A phenylalanine on a β-strand sits at the heart of this site on Rpb6, a subunit of eukaryotic RNA polymerases, where both chains of an antibody Fv converge. Every structure and outcome described here is computed, with a model's assessment of the interface standing in for an experiment.

Target: MTKYEKARILGTRALQISMNAPVLVDLEGETDPLQIAIKELREKKIPLVVRRFMPDGWYEDWTCEELLQ

Starting Fv: VH: QVQLQQSGPRLVRPSQTLSLTCAISGDSVSSSDAFWSWIRQSPSRGLEWLGRTYYGGSWYNDYAVSVKSRITVNPDTSRNQFTLQLNSVTPEDTALYYCARFDFIVILAPGFYKDYWGQGTLVTVSS VL: QSALTQPASVSGSPGQSITISCTGTSSDARYWDVVNWYQQHPDKAPKVLLYEVSFRPSGVSSRFSGSKSGNTASLTISGLQAEDQADYHCSSRAEKGYWVFGGGTKLTVL

Co-folded model of the target and the binder:
């Protein structure tokens, strides 16, 4: 997972959480959407797909879990 | 915020080279999350994607088939800009030219996707 | 001729719904799987309206929706408003890393 992908994943998930999407981890007192998204990423719970465009114009789709392996 | 500022001549003679520059603020031309693109627009042909440059461990280019024999798109990391060169122009190359930034990496969900376009440069090719 | 075919113009009255089509000419469906829509007002650059067929960027009204069936993508504008009067362009991938735009559709709000 590149730093650009991580930033986009966390930003997108934090936005979803701030718009009242169901949280997929135990909050343990945390209320900040970005911190919640960081915990979700650490626990491999983020349900997002990343599309990477390739130099030849094709693309690959990766789940967040696949990018963390 | 990302802003794209275009510059270059507005009148070019047939057979000469059209050269345009797009200066970037609020981002780096060498970022690995962006396609730095040139698009042109004319009343008769609408929007035409011309080509792009981007960084993904090294520099890459993709060019439209219709212009690939005549086009070069170059990054300039020291000035944080990218350029269009179109050789051997004809009056058919008369158009409004845009530079634009498109996302290299897309999350398949609503929310985070943003394009940035320059202000446009109307280039006339005539004697 | 563009590789993506759009109607040249469409019109509708305020409050109605309209749909703009974008049809690819290649039989290989992989080239039409990434479809973006752009809105362009007079004397302004295009601006992304939808990406990846149906996703809205932040700040784009839910009145805009997208779908795709085979090699035809559709943009639907519900609750038509005067400010929706603009040109609408689709784009998709063509072979070997090229991008293409449709010919554009002028929407008139009556």
């Amino acid at each position: 997972m590149t730093k650009y992908e991580k930033a986009r994943i966390l930003g997108t998930r934090a936005l979803q959480i701030s718009m009242n999407a169901p949280v997929l981890v135990d909050l343990e007192g945390e209320t900040d959407p970005l911190q919640i998204a960081i915990k979700e990423l650490r626990e491999k719970k983020i349900p997002l797909v990343v599309r990477r465009f390739m130099p030849d114009g094709w693309y690959e789709d990766w789940t967040c879990e696949e990018l963390l392996q | 915020q990302v802003q794209l500022q275009q510059s270059g001549p507005r009148l070019v003679r047939p057979s000469q080279t059209l050269s345009l520059t797009c200066a970037i603020s609020g981002d780096s031309v060498s970022s690995s999350d962006a396609f730095w693109s040139w698009i042109r627009q004319s009343p008769s042909r609408g929007l035409e994607w011309l080509g792009r440059t981007y960084y993904g461990g090294s520099w890459y280019n993709d060019y439209a088939v219709s212009v690939k024999s005549r086009i070069t798109v170059n990054p300039d990391t020291s000035r944080n800009q990218f350029t269009l060169q179109l050789n051997s122009v004809t009056p058919e190359d008369t158009a409004l030219y845009y530079c634009a930034r498109f996302d290299f990496i897309v999350i398949l969900a609503p929310g985070f996707y943003k394009d940035y376009w320059g202000q446009g440069t109307l280039v006339t090719v005539s004697s | 001729q563009s590789a993506l075919t759009q109607p040249a113009s469409v019109s509708g009255s305020p409050g109605q719904s309209i749909t703009i089509s974008c049809t690819g000419t290649s039989s290989d469906a992989r080239y039409w799987d990434v479809v973006n829509w752009y809105q362009q007002h007079p004397d302004k650059a295009p601006k992304v309206l939808l990406y990846e067929v149906s996703f809205r960027p932040s700040g784009v009204s839910s009145r805009f929706s997208g779908s795709k069936s085979g090699n035809t993508a559709s943009l639907t504008i519900s609750g038509l408003q005067a400010e929706d009067q603009a040109d609408y362009h689709c784009s998709s991938r063509a072979e070997k890393g090229y991008w293409v735009f449709g010919g554009g559709t002028k929407l008139t709000v009556l």

Numbering is sequential along each chain. H: and L: mark the antibody's heavy and light chains, and target residues have no prefix. The phenylalanine is F53, and CDR-H3 pairs with its strand through backbone hydrogen bonds at V49, R51 and F53. The same loop meets a helix bearing R8 and T12, while the light chain covers W58 and Y59. Each step starts from the baseline, the best design so far.

Step 1 combines the swaps H:L108I and L:Y31F. The leucine pairs with the backbone of V49 and lies against V49 and R51, while the tyrosine rests on W58. Predicted binding is reduced, and no reliable pose emerges. Branching near the backbone or loss of the hydroxyl could be responsible.

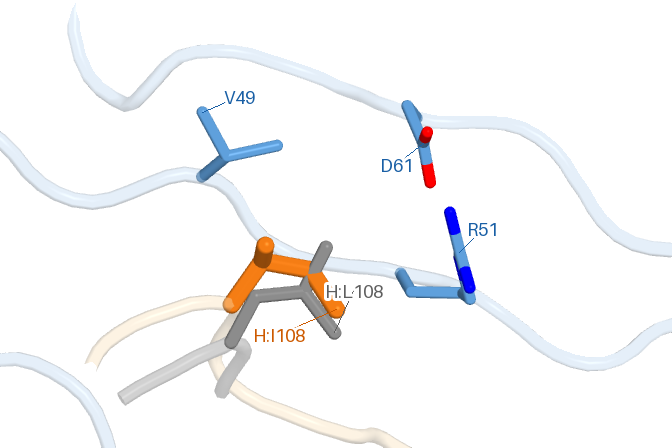
H:L108I beside V49, R51 and D61, with the old side chain in gray, the new one in orange and target residues in blue. In every panel, a dashed line is a polar contact in that particular model; only those that persist from model to model count as bonds in the text.

Step 2 makes H:Y60F, H:A109L and H:F112T. H:Y60 touches P55, H:F112 touches T12, and H:A109 just grazes T12, Q16 and L48. The result is greatly reduced predicted binding, with the complex left uncertain. Crowding at H:109 and loss of the ring against the helix are both plausible causes.

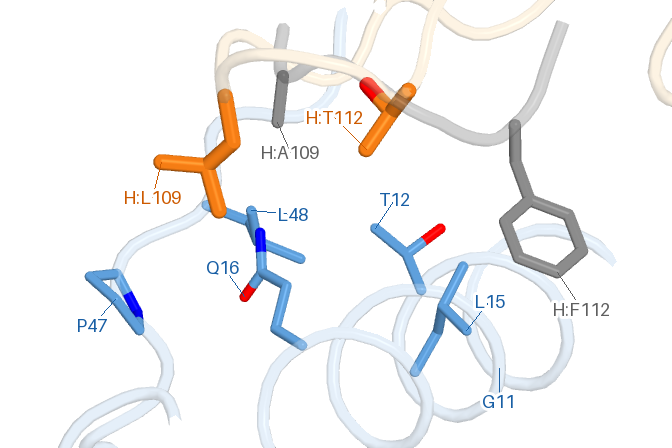
H:A109L and H:F112T near T12, L15, Q16 and L48.

In step 3, H:F104Y adds a hydroxyl to a residue whose backbone bonds to that of F53. Predicted binding is essentially unchanged, so the baseline stays. The tyrosine leans on F53 and bonds to its backbone, apparently an even exchange.

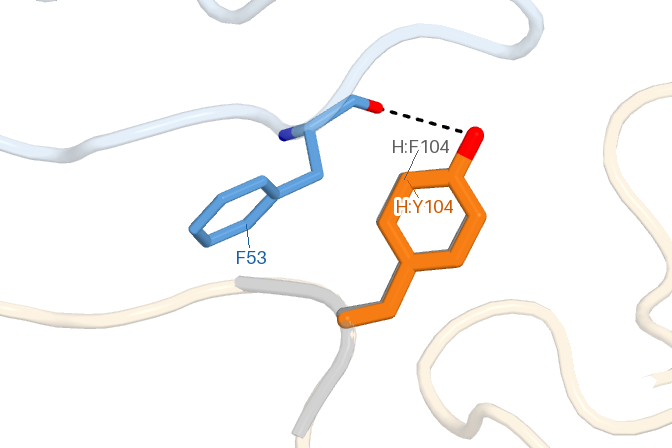
H:F104Y next to F53.

Step 4 pairs H:I105L with L:R30T. The isoleucine contacts E5 and makes a backbone hydrogen bond to R8, and the arginine lies on W58. Together the swaps reduce predicted binding. The leucine keeps those contacts and adds packing against R8 and V50, but the threonine finds no steady partner. Elsewhere, H:S32 leaves Y4 and H:D33 loses its salt bridge to R8, so the losses may outweigh the new packing.

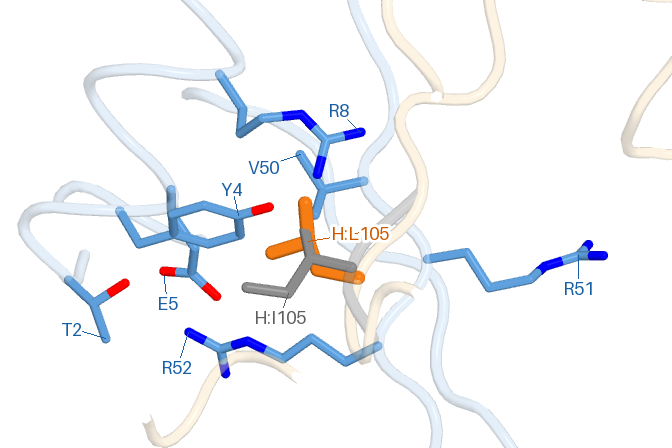
H:I105L among E5, R8, V50 and R52.

Step 5 tries L:R93F, in CDR-L3, where the arginine lies along W58 and Y59 and bonds to the backbone of G57. Predicted binding is improved, and this variant becomes the baseline. The ring meets F53, G57, W58 and Y59, while L:R30 and L:D33 gain backbone hydrogen bonds to Y59 and R51, respectively. This aromatic patch probably suits a hydrophobic group better than a charge, which is costly to remove from water.

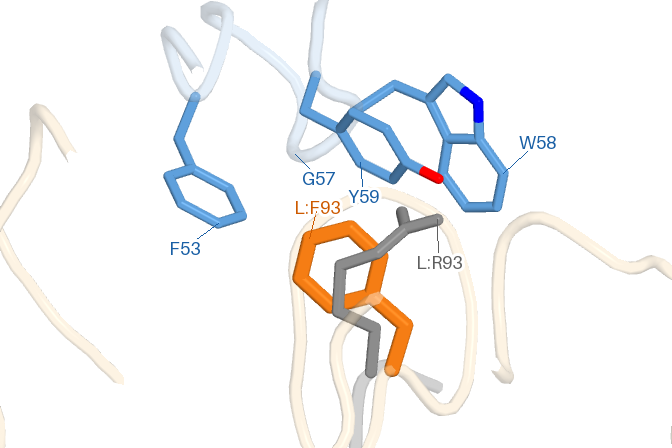
L:R93F with F53, G57, W58 and Y59.

Step 6 brings H:S31Q and H:V106Y. The serine only brushes Y4, whereas the valine pairs with the backbone of R51 and presses on F53. Predicted binding is sharply reduced. Those contacts all persist, and L:W99 even reaches F53, so they do not explain the loss. Tyrosine may be too bulky within the paired strand.

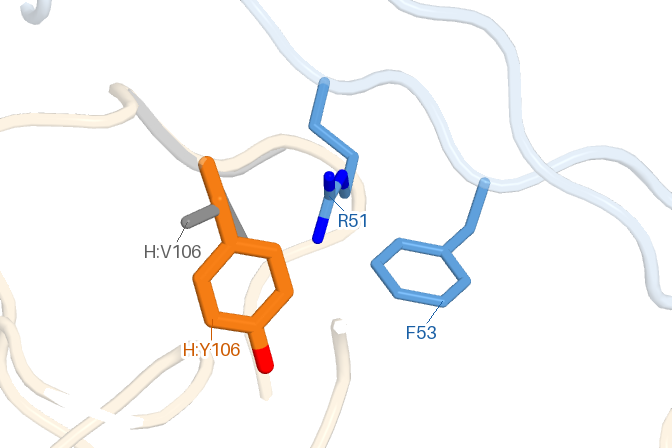
H:V106Y beside R51 and F53.

Step 7, H:L108M, replaces the leucine lying across V49 and R51. With predicted binding about the same, the swap is not kept. Methionine reproduces both the packing and the backbone bond, as might be expected of a flexible hydrophobic chain of similar size.

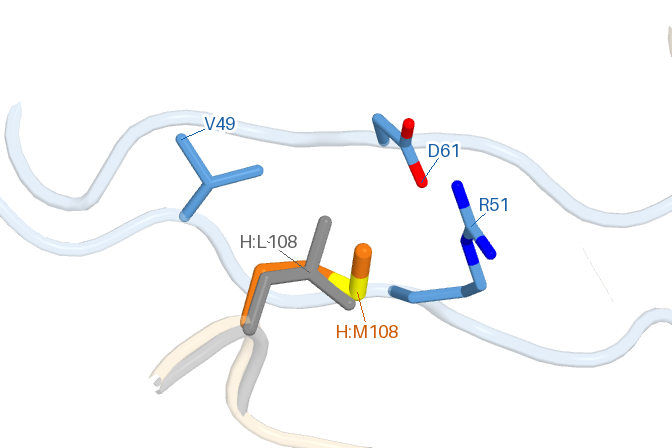
H:L108M with V49, R51 and D61.

In step 8, H:A109Q enlarges the alanine that skims T12, Q16 and L48. This single swap greatly reduces predicted binding. Glutamine does make contact with L48, but the space beside the helix probably leaves little room for a long polar side chain.

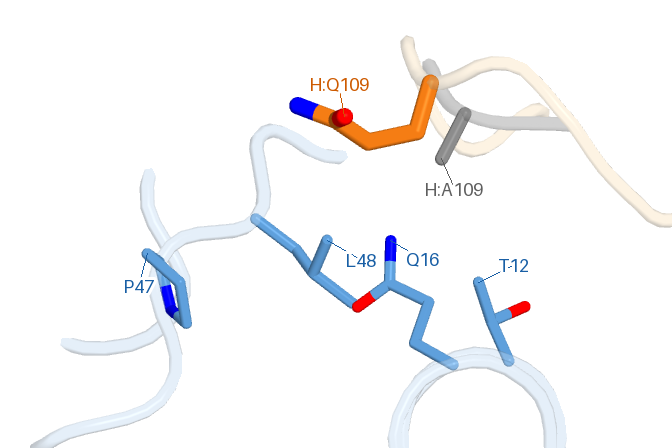
H:A109Q near T12, Q16, P47 and L48.

Step 9 joins H:S31I, at the fringe of Y4, with L:R30E, whose arginine now lies over W58 and Y59 and makes a backbone bond to Y59. Predicted binding is much reduced, and the model cannot place the Fv with confidence. Losing the arginine's long reach over the rings is a likely cause, although H:S31I may contribute.

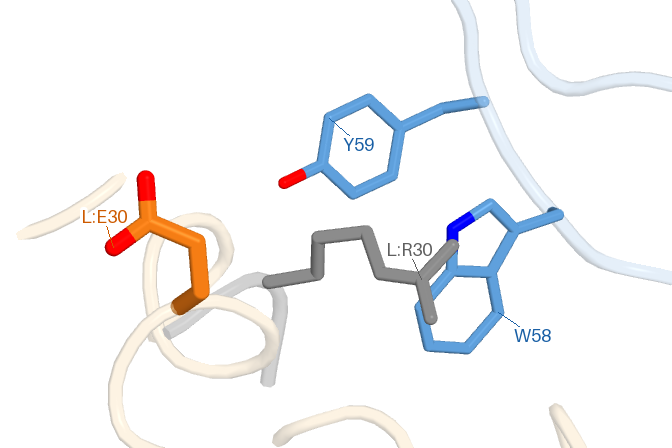
L:R30E beside W58 and Y59, overlaid on the baseline's pose.

Step 10 makes H:L108A, H:A109E and L:F93L. The leucine covers V49 and R51, the alanine sits lightly by T12, Q16 and L48, and the phenylalanine spans the aromatic patch. The combination leaves predicted binding greatly reduced, with no dependable pose. Step 8 casts suspicion on the larger residue at H:109, but the three effects cannot be separated.

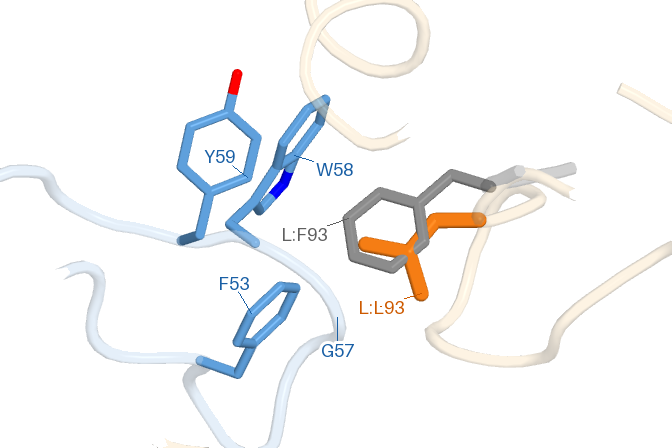
L:F93L with F53, G57, W58 and Y59.

Step 11, L:E52R, reverses the charge of a CDR-L2 residue that forms a salt bridge with R51. Predicted binding is severely reduced. Although no trustworthy structure results, the natural inference is that repulsion between two arginines replaces an attraction.

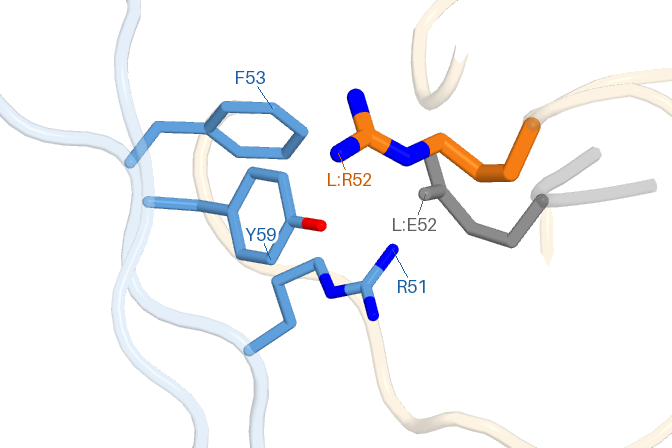
L:E52R near R51, F53 and Y59.

Step 12 introduces H:D103E and H:F104L. The aspartate forms a salt bridge with R8, and the phenylalanine touches F53 and pairs with its backbone. Little changes in predicted binding, and the baseline stands. Glutamate keeps the bridge and leucine keeps the backbone bond, which seem to matter more here than the exact side chains.

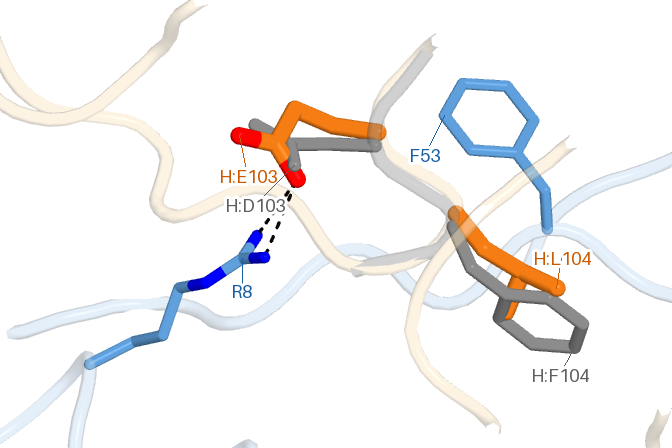
H:D103E and H:F104L with R8 and F53.

Step 13 combines H:D103R, H:V106W and L:R30M, altering the partner of R8, the valine on F53 and the arginine over W58 and Y59. Predicted binding is reduced by a wide margin, and the pose is uncertain. A positive charge facing R8 and a bulky ring in the paired strand are each plausible reasons.

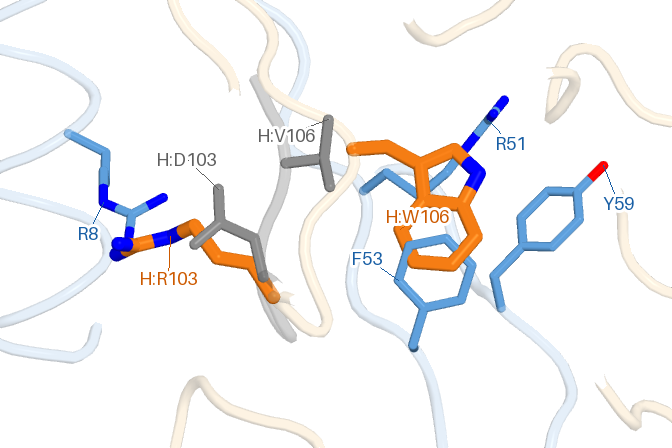
H:V106W and H:D103R near R8, R51, F53 and Y59, overlaid on the baseline's pose.

Step 14 couples H:D33E with L:F93L. The aspartate touches Y4 and bridges to R8, while the phenylalanine meets F53, G57, W58 and Y59. The pair improves predicted binding, and both swaps enter the baseline. The glutamate keeps only Y4 and the leucine only W58 and Y59, yet their neighbors gain: H:D103 bonds to Y4, H:F112 makes a backbone bond to R8, and L:W99 settles on F53. H:R101 also no longer sits close to the like-charged R8. The benefit may lie in this rearrangement, and neither swap can claim it alone.

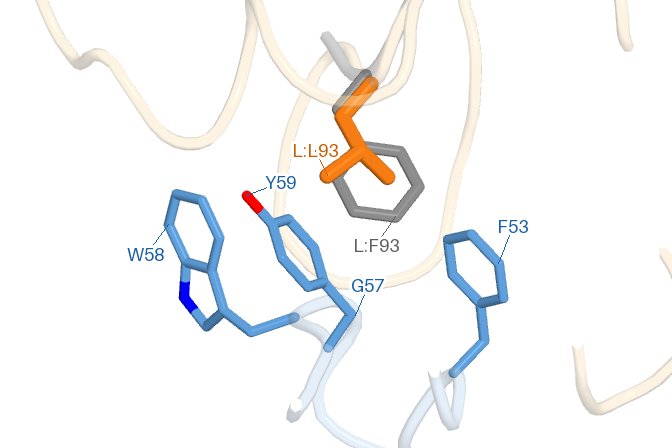
L:F93L among F53, G57, W58 and Y59.

Step 15 makes L:V34Y and L:K96F. The valine nestles against R51, F53 and Y59, while the lysine scarcely reaches D56 and G57. Predicted binding is greatly reduced, and no convincing complex forms. Tyrosine may overfill the valine's space, though an effect of L:K96F cannot be excluded.

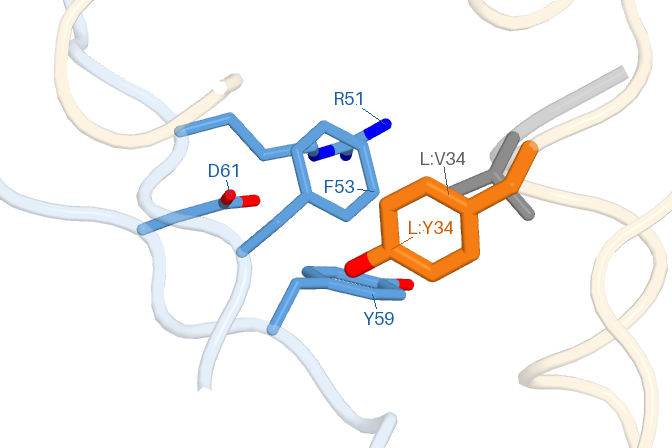
L:V34Y near R51, F53, Y59 and D61, overlaid on the baseline's pose.

Step 16 brings together H:Y54F, H:F104R and L:Y31V. In the baseline, H:Y54 only grazes P55, H:F104 pairs with the backbone of F53, and L:Y31 rests on W58. Predicted binding is improved, and all three are carried forward. H:R104 keeps the pairing and adds a hydrogen bond to the F53 backbone, H:F54 and H:Y60 close on P55, and L:V31 still meets W58. H:F112 reaches L15, while H:I105 trades some packing for a backbone bond to R8. The added bonds and the closer fit around P55 may share the credit.

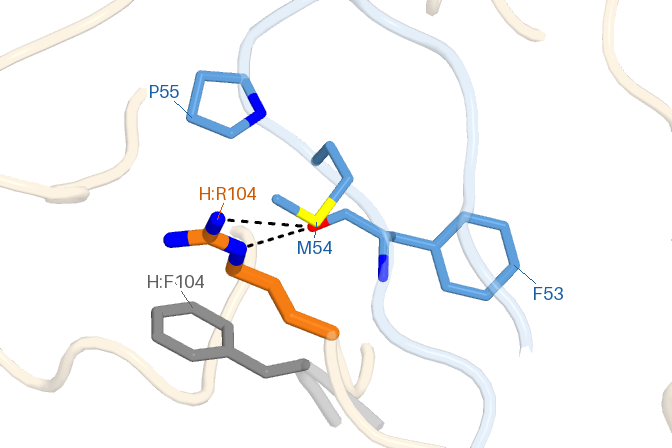
H:F104R beside F53, M54 and P55.

Step 17 tests H:I105E, H:F112H and L:L93G. The isoleucine now touches R52, the phenylalanine covers G11, T12 and L15, and the leucine lies on W58. These swaps reduce predicted binding. The glutamate gains a salt bridge with R52 but sits near the like-charged E5, the histidine keeps only the backbone bond to R8, and glycine hardly reaches W58. The new ion pair probably cannot repay the lost hydrophobic contact.

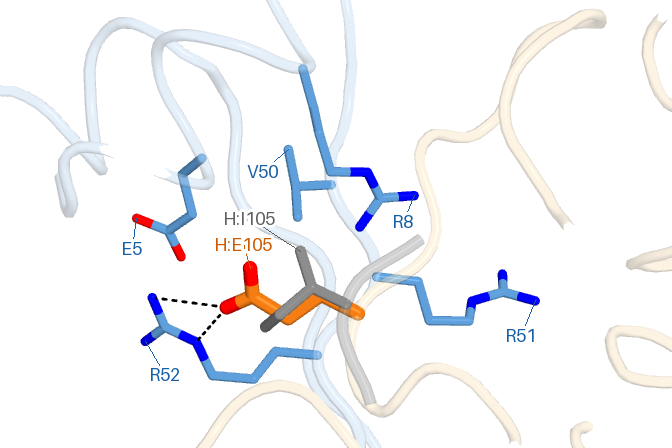
H:I105E among E5, R8, V50 and R52.

The best design of the series is that of step 16, carrying H:D33E, H:Y54F, H:F104R, L:Y31V and L:R93L. Its interface is modelled with confidence, and its predicted binding is greatly improved over the start.

Final Fv: VH: QVQLQQSGPRLVRPSQTLSLTCAISGDSVSSSEAFWSWIRQSPSRGLEWLGRTFYGGSWYNDYAVSVKSRITVNPDTSRNQFTLQLNSVTPEDTALYYCARFDRIVILAPGFYKDYWGQGTLVTVSS VL: QSALTQPASVSGSPGQSITISCTGTSSDARVWDVVNWYQQHPDKAPKVLLYEVSFRPSGVSSRFSGSKSGNTASLTISGLQAEDQADYHCSSLAEKGYWVFGGGTKLTVL

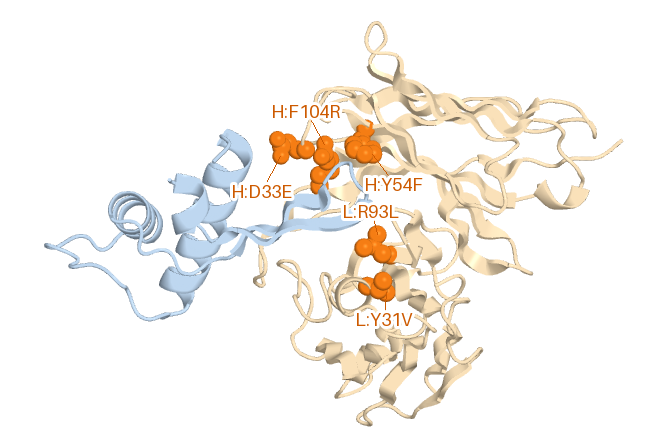
The whole final complex, with the target in pale blue, the Fv in pale orange and side chains that differ from the start as orange spheres.

The predictions favor a binder whose backbone pairs with F53, R51 and V49 through H:104, H:106 and H:108. H:104 accepts varied side chains, with arginine offering an extra hydrogen bond. H:106 fares best as valine, and H:108 as leucine or methionine. Against the helix, the favored design keeps hydrophobic H:I107 and H:F112, with a small alanine at H:109. Acidic groups answer the target's arginines: aspartate or glutamate at H:103 for R8, and glutamate at L:52 for R51. Aromatic rings at H:54 and H:60 meet P55, while W58 and Y59 are served by leucine or phenylalanine at L:93, a compact L:V34 and the long L:R30.

The clearest things to avoid, each shown by a single swap, are a positive charge at L:52 and a long side chain such as glutamine at H:109. Combined swaps also argue, less directly, against large rings at H:106 or L:34, a positive charge at H:103, and giving up H:F112 or L:R30.